Substitutions in a nanobody designed against a head-tail adaptor protein

The target was a head-tail adaptor protein with the sequence: MNLVFLDPGKLTARLELEMRTEMPDGQGGALESWAVLRSLWAAIEPVSEAFHERASAEGVTITHRVWLTWRSDIAAGMRFRKGRRILGIRTAMDPDETRRFIVCRCEEESL

The starting nanobody had the sequence: QVQLQESGGGLVQAGGSLRLSCTTSGFTSSFGATNWFRQAPGEEREFVGAIDLVSGSTDYADSVKGRFTISRDNAKNTFYLQMNSLKTEDTAVYYCARQRRDSSGYILLVWGQGTQVTVSS

Predicted structure:
Amino acid sequence: MNLVFLDPGKLTARLELEMRTEMPDGQGGALESWAVLRSLWAAIEPVSEAFHERASAEGVTITHRVWLTWRSDIAAGMRFRKGRRILGIRTAMDPDETRRFIVCRCEEESL
Amino acid sequence: QVQLQESGGGLVQAGGSLRLSCTTSGFTSSFGATNWFRQAPGEEREFVGAIDLVSGSTDYADSVKGRFTISRDNAKNTFYLQMNSLKTEDTAVYYCARQRRDSSGYILLVWGQGTQVTVSS
């Protein structure tokens, strides 16, 4: 059986998982901001520029894959924070459907 | 359209127990987690715990592990935070929060109004 393997000891990066939230502004509208849900251990894997996925209609460029132990609460549209670095999550998937890991394909905000 | 409402807060003596409720409506997906957060005056909002809606697995902040328990009642669309062995440092406004997907496909975190818990010594 040829399963995806990731040594849990390689999950050495501490990331903050964030998602968009709305806060009432007192005027009947809402302010959009990012809320920190929790901190997670992860493995951050850069993707070489020669192999960056580009979808011209969408303008998405994947710069990193981020590996975590499996969880259902990570989805596209969320982001990871490491200090000043922001990694926007474009996909989140179980790479071998065993519910051991989740792999997030991320685009880093370079500006 | 989607809503969360916390209830069950109040004044309790240190060492006591309290159960908070989070009633949800309007959510159409089962992905993600229902989360509990708290915020003491002058502090940032702090993660307390979560229950994964797919697996039922729970996570807790170290400060509450072993004292707080999250559960759910699917028939009532309600999540509970059972708080035992309360300490004065547990005094805060407690919020529940859950993910939804907006009309543009982006994921938002939806918050309740909060319920005050005050633990007196």
């Amino acid at each position: 059986m040829n399963l995806v393997f990731l040594d849990p000891g390689k999950l050495t990066a501490r990331l903050e998982l964030e998602m968009r939230t709305e806060m009432p502004d007192g005027q009947g509208g809402a302010l959009e901001s990012w809320a920190v849900l929790r901190s997670l251990w992860a493995a951050i894997e850069p993707v070489s520029e020669a192999f960056h996925e580009r979808a011209s209609a969408e303008g998405v460029t994947i710069t990193h894959r981020v590996w975590l132990t499996w969880r259902s609460d990570i989805a596209a549209g969320m982001r990871f924070r490491k200090g000043r670095r922001i990694l926007g999550i474009r996909t989140a998937m179980d790479p071998d459907e065993t519910r051991r890991f989740i792999v997030c394909r991320c685009e880093e905000e370079s500006l | 359209q989607v809503q969360l409402q916390e209830s069950g807060g109040g004044l309790v003596q240190a060492g006591g127990s309290l159960r908070l409720s989070c009633t949800t409506s309007g959510f159409t997906s089962s992905f993600g987690a229902t989360n509990w957060f708290r915020q003491a005056p002058g502090e940032e909002r702090e993660f307390v715990g979560a229950i994964d809606l797919v697996s039922g697995s729970t996570d807790y902040a170290d400060s509450v592990k072993g004292r707080f328990t999250i559960s759910r009642d699917n028939a009532k669309n309600t999540f509970y935070l059972q708080m035992n062995s309360l300490k004065t440092e547990d005094t805060a406004v407690y919020y529940c929060a859950r993910q939804r997907r907006d009309s543009s496909g982006y994921i938002l975190l939806v918050w309740g109004q909060g319920t005050q818990v005050t633990v007196s010594s």

All structures and binding changes described here were predicted computationally rather than observed.

The first mutant, Asp59Glu (numbered sequentially along the chain), altered a nanobody CDR2 residue that formed a salt bridge with target Arg71. Its predicted affinity was higher than that of the starting design. Glu59 bridged both Arg38 and Arg71 of the target, probably owing to its longer reach, and was carried forward.

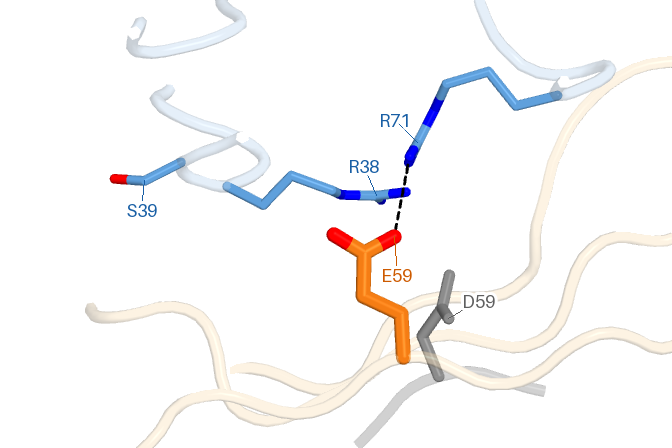
Asp59Glu with target Arg38, Ser39 and Arg71, showing the old side chain in gray, the new in orange and target residues in blue. Only one of the repeated predictions is pictured each time, with dashes for its possible hydrogen bonds; only those that persist from model to model count as bonds in the text.

Leu109His replaced a CDR3 leucine that lay against target Met19 and Leu37 and hydrogen-bonded through its backbone to target Thr21. Following this substitution, predicted binding was greatly reduced. No reliable binding arrangement emerged, but polar histidine presumably suited this hydrophobic patch poorly.

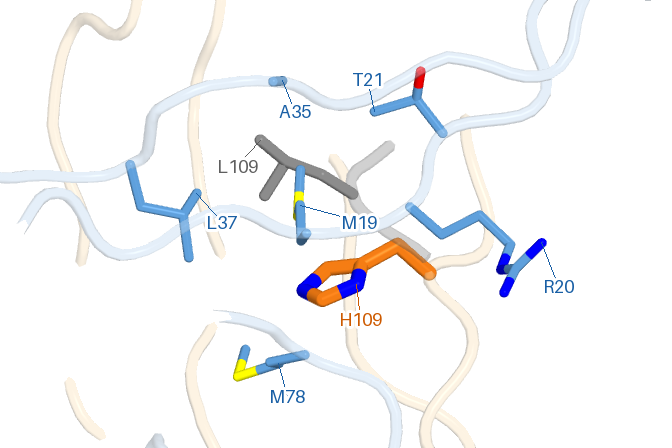
Leu109His with target Met19, Thr21 and Leu37.

Ala50Glu/Asp52Gln changed two CDR2 residues: Ala50 grazed target Arg38, and Asp52 hydrogen-bonded to target Ser72. Judged against the best design so far, the mutant's modelled hold was looser. Glu50 paired with target Arg38 and Arg71 but approached the like-charged target Asp73, while Gln52 met target Arg71 and bonded only to the backbone of target Ser72. Nanobody Asn35, Glu59 and Gln99 lost polar contacts, suggesting that the new interactions disrupted existing ones.

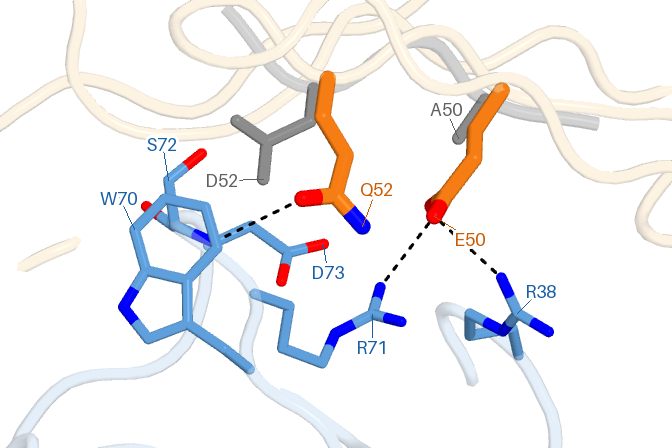
Ala50Glu/Asp52Gln with target Arg38, Arg71, Ser72 and Asp73.

Tyr106Phe/Leu108Thr altered CDR3 residues that both brushed target Arg20, with Leu108 also near target Met19. Predicted affinity turned out essentially unchanged, and neither substitution was kept. Phe106 made no stable contact and Thr108 only grazed target Met19, so little seemed to have been gained or lost.

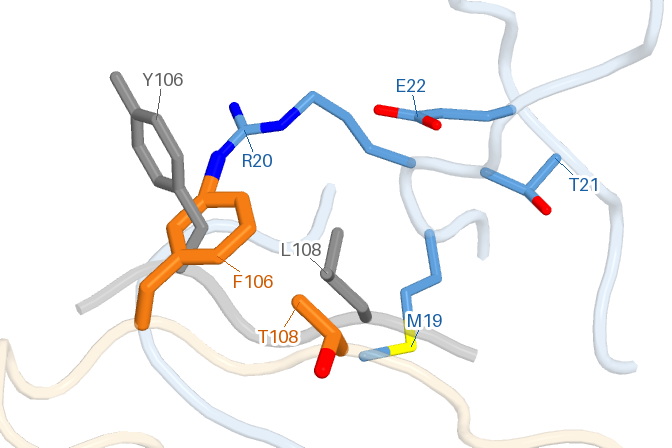
Tyr106Phe/Leu108Thr with target Met19, Arg20, Thr21 and Glu22.

Asn35Ser/Leu108Tyr replaced the same leucine and a CDR1 asparagine that hydrogen-bonded to target Arg38. For this mutant, the interface was predicted to bind much worse. The complex could not be modelled reliably, leaving each substitution's role unclear.

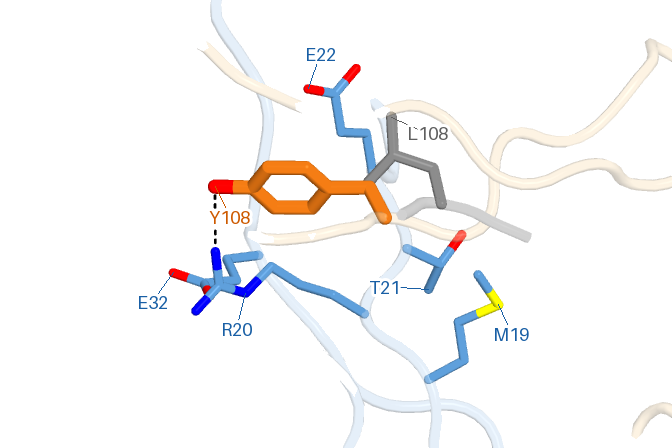
Leu108Tyr with target Met19, Arg20, Thr21, Glu22 and Glu32.

Asn35Ser alone changed only that partner of target Arg38. The mutant had lower predicted affinity than the best design so far. Ser35 made no lasting contact, probably because it was too short to preserve the hydrogen bond.

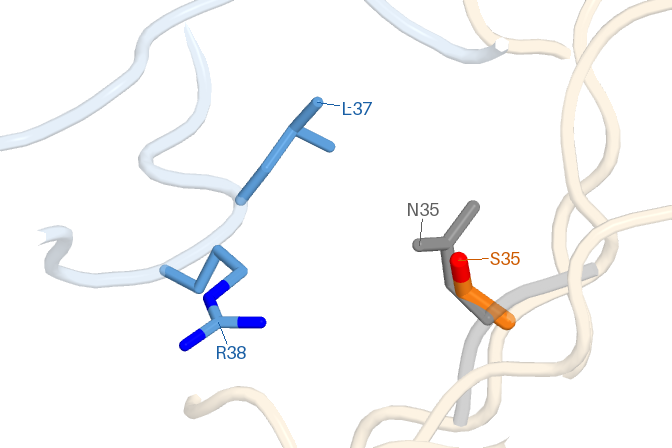
Asn35Ser with target Leu37 and Arg38.

Arg100Pro/Ile107Pro placed two prolines in CDR3, where Arg100 had no stable target contact and Ile107 rested on target Met19. Following these substitutions, predicted binding was enhanced, and both were retained. Pro100 also lacked a stable contact, whereas Pro107 lay against target Met78. Proline restricts backbone motion, so the pair may have steadied the loop in a favorable shape.

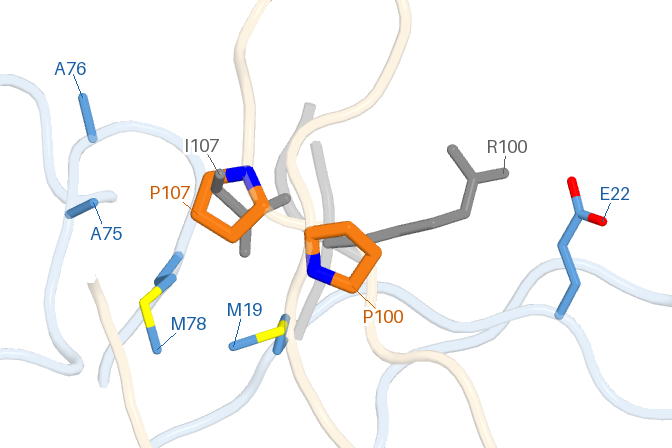
Arg100Pro/Ile107Pro with target Met19, Ala75, Ala76 and Met78.

Val54Asp/Pro107Ala replaced a CDR2 valine lying against target Trp70 and Ser72, along with the proline on target Met78. Relative to the best design so far, the computed hold was looser. Asp54 only skimmed the valine's partners, and Ala107 only grazed target Met19 and Arg20. Lost nonpolar packing at either site could have been responsible.

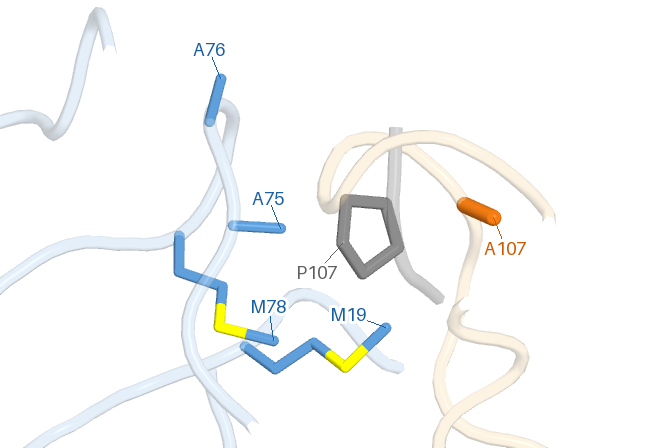
Pro107Ala with target Met19, Ala75, Ala76 and Met78.

Glu59Leu exchanged the glutamate bridging target Arg38 and Arg71 for a nonpolar residue. Predicted affinity turned out far lower. No dependable structure was obtained, but leucine cannot form salt bridges, which suggested that the charge mattered.

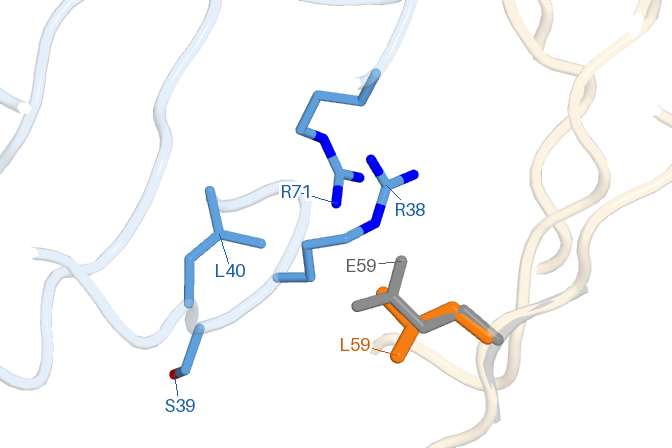
Glu59Leu, overlaid on the earlier design's pose, with target Arg38, Ser39, Leu40 and Arg71.

Glu59Asp/Tyr106Glu shortened the same bridging residue and replaced a tyrosine that now lay on target Ala76 and Gly77. This interface was expected to bind worse. Asp59 paired only with target Arg71, and Glu106 scarcely reached target Gly77, although nanobody Pro107 gained contact with target Ala76. Given the first mutant, losing the bridge to target Arg38 probably contributed.

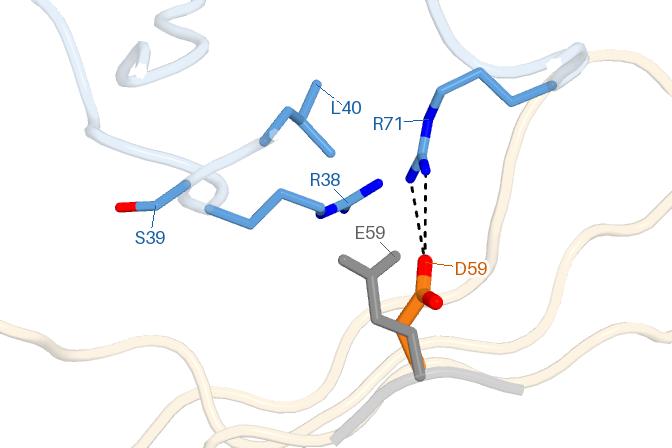
Glu59Asp with target Arg38, Ser39, Leu40 and Arg71.

Asn35Ser/Arg101Phe changed the asparagine bonded to target Arg38 and a CDR3 arginine that brushed target Ala75. The mutant's predicted affinity was far below that of the best design so far. Ser35 merely grazed target Arg38, and Phe101 remained in marginal contact with target Ala75. These contacts did not explain why the loss exceeded that of Asn35Ser alone.

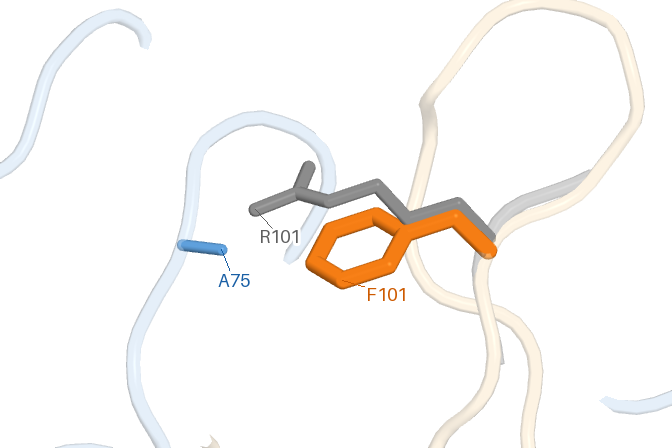
Arg101Phe with target Ala75.

Ser55Arg/Asp102Gly altered a CDR2 serine lightly touching target Trp70 and a CDR3 aspartate salt-bridged to target Arg20. Following the pair, modelled binding was reduced. Arg55 lay against the target's Trp70 and Arg99 and bonded to the latter's backbone, while Gly102 made no stable contact. The lost salt bridge or a more flexible loop may have outweighed the gains.

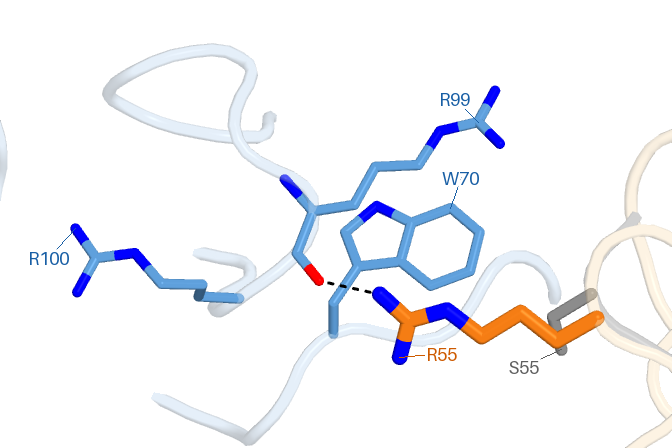
Ser55Arg with the target's Trp70, Arg99 and Arg100.

Leu109Phe enlarged the leucine on target Met19 and Leu37, a residue whose backbone now bonded to target Arg20 and Thr21. Against the best design so far, the predicted hold was much looser. Phe109 kept the hydrophobic contacts and nanobody Tyr106 gained packing against target Arg20, but those backbone bonds disappeared. The bulkier ring may have pushed the chains apart.

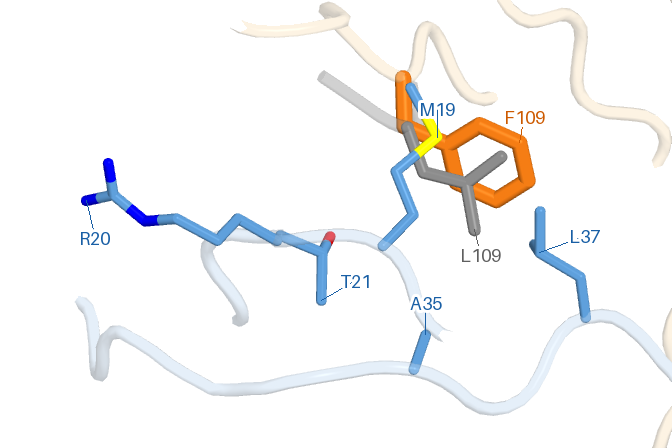
Leu109Phe with target Met19, Arg20, Thr21 and Leu37.

Ala33Thr/Leu108Tyr replaced a CDR1 alanine resting on target Asp73 and the leucine now lying against target Arg20 and Thr21. Computed affinity turned out higher, and both substitutions were carried forward. Thr33 lightly touched target Arg38 and Asp73, while Tyr108 rested on target Arg20. Aromatic rings often pack well against arginine, but neither substitution was tested alone.

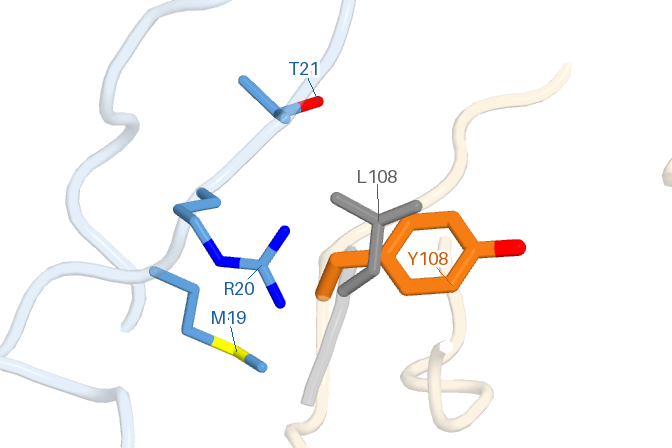
Leu108Tyr with target Met19, Arg20 and Thr21.

Phe31Leu/Asn35Tyr altered CDR1, where Phe31 covered target Asp73, Ile74 and Ala75, and Asn35 bonded to target Arg38. For this mutant, the interface was predicted to bind far worse. Leu31 made no stable contact, and Tyr35 only brushed target Leu37 and Asp73. Nanobody Asp52 lost its bond to target Ser72, and nanobody Glu59 approached the like-charged target Asp73, suggesting a wider disturbance.

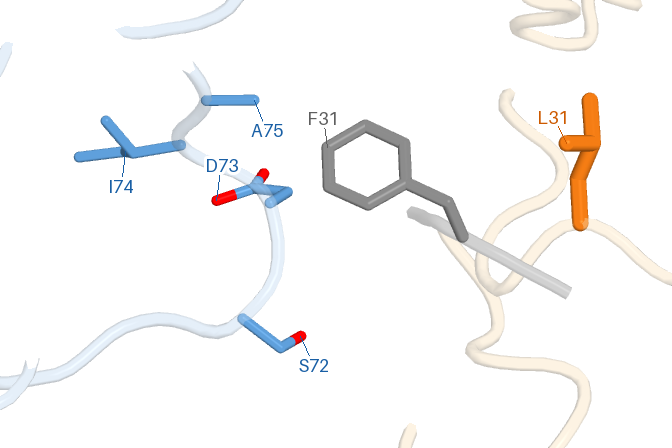
Phe31Leu with target Ser72, Asp73, Ile74 and Ala75.

Asn35Ser/Tyr106Ala changed the same asparagine and the tyrosine that covered target Ala76 and Gly77 and made a backbone hydrogen bond to target Arg20. The mutant had lower expected affinity than the best design so far. Ser35 and Ala106 only skimmed target Arg38 and Arg20, respectively. Since Asn35Ser was unfavorable alone, the tyrosine's share remained uncertain.

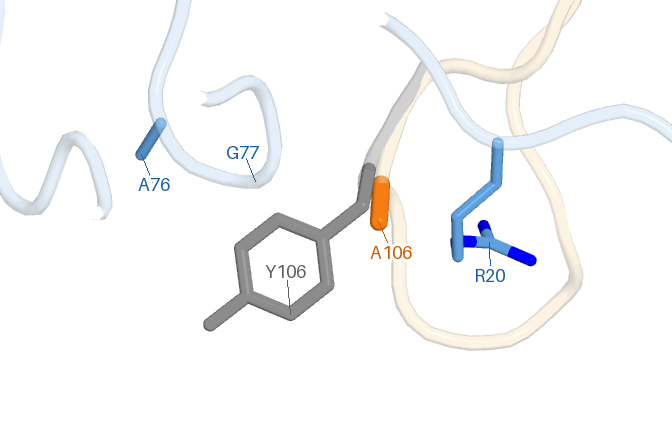
Tyr106Ala with target Arg20, Ala76 and Gly77.

Pro100Arg restored the starting residue at a position without stable target contact. Following this reversal, predicted binding was reduced. Arg100 made no stable contact either, so the proline probably helped indirectly, perhaps by shaping CDR3.

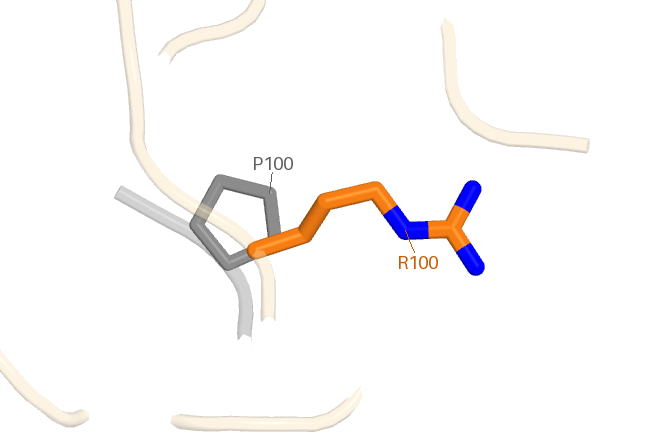
Pro100Arg, with no target residue near enough to be drawn.

Ala50Trp/Tyr106Glu replaced the alanine grazing target Arg38 and the tyrosine contacting target Arg20, Ala76 and Gly77. Judged against the best design so far, the modelled hold was far looser. Trp50 lay against target Arg38, Glu106 formed a salt bridge with target Arg20, and nanobody Phe31 reached target Met78. However, nanobody Glu59 lost its salt bridges and framework Phe47 left target Arg38, suggesting that tryptophan crowded this site.

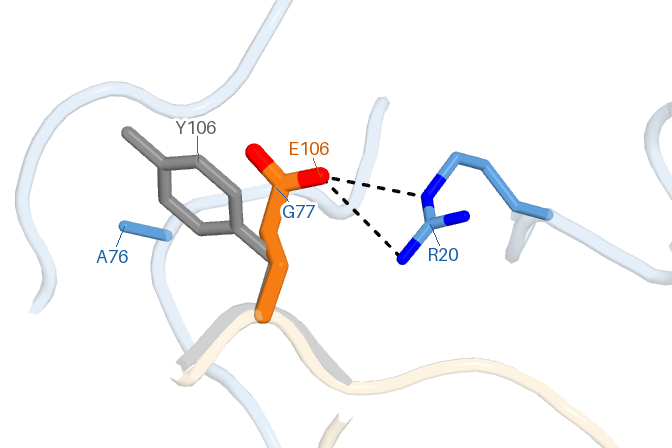
Tyr106Glu with target Arg20, Ala76 and Gly77.

The best design overall carried Ala33Thr/Asp59Glu/Arg100Pro/Ile107Pro/Leu108Tyr. It was predicted to bind far better than the starting nanobody, and its interface was modelled with moderate confidence. Its sequence was: QVQLQESGGGLVQAGGSLRLSCTTSGFTSSFGTTNWFRQAPGEEREFVGAIDLVSGSTEYADSVKGRFTISRDNAKNTFYLQMNSLKTEDTAVYYCARQPRDSSGYPYLVWGQGTQVTVSS

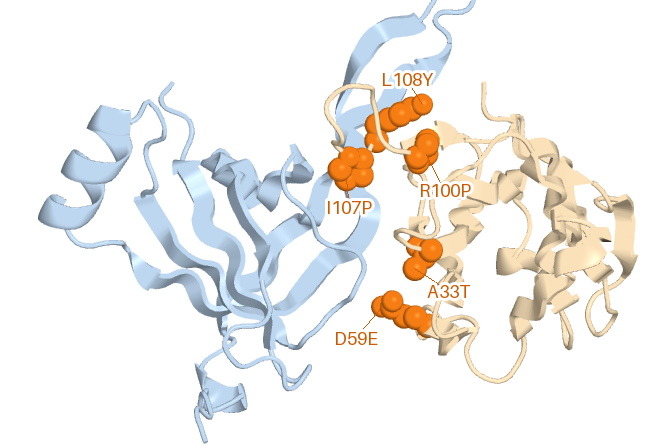
The final complex, with the target in pale blue, the nanobody in pale orange and side chains differing from the start as orange spheres.

Taken together, the predictions favored a polar network around target Arg38, Arg71 and Ser72, supplied by a long acidic side chain at nanobody position 59 and hydrogen bonds from Asn35 and Asp52. On target Met19 and Leu37 they favored leucine at position 109, which combined hydrophobic packing with backbone hydrogen bonds. Proline was preferred at position 100. The nanobody's aromatic Phe31, Tyr106 and Tyr108, nonpolar Val54 and Pro107, acidic Asp52 and Asp102, and Thr33 were supported only by paired substitutions, while its framework contacts through Phe37, Phe47 and Trp111 went untested. The predictions disfavored shortening or neutralizing Glu59, shortening Asn35, placing a ring at position 109 and, less certainly, enlarging Ala50, where new contacts came at the expense of established ones.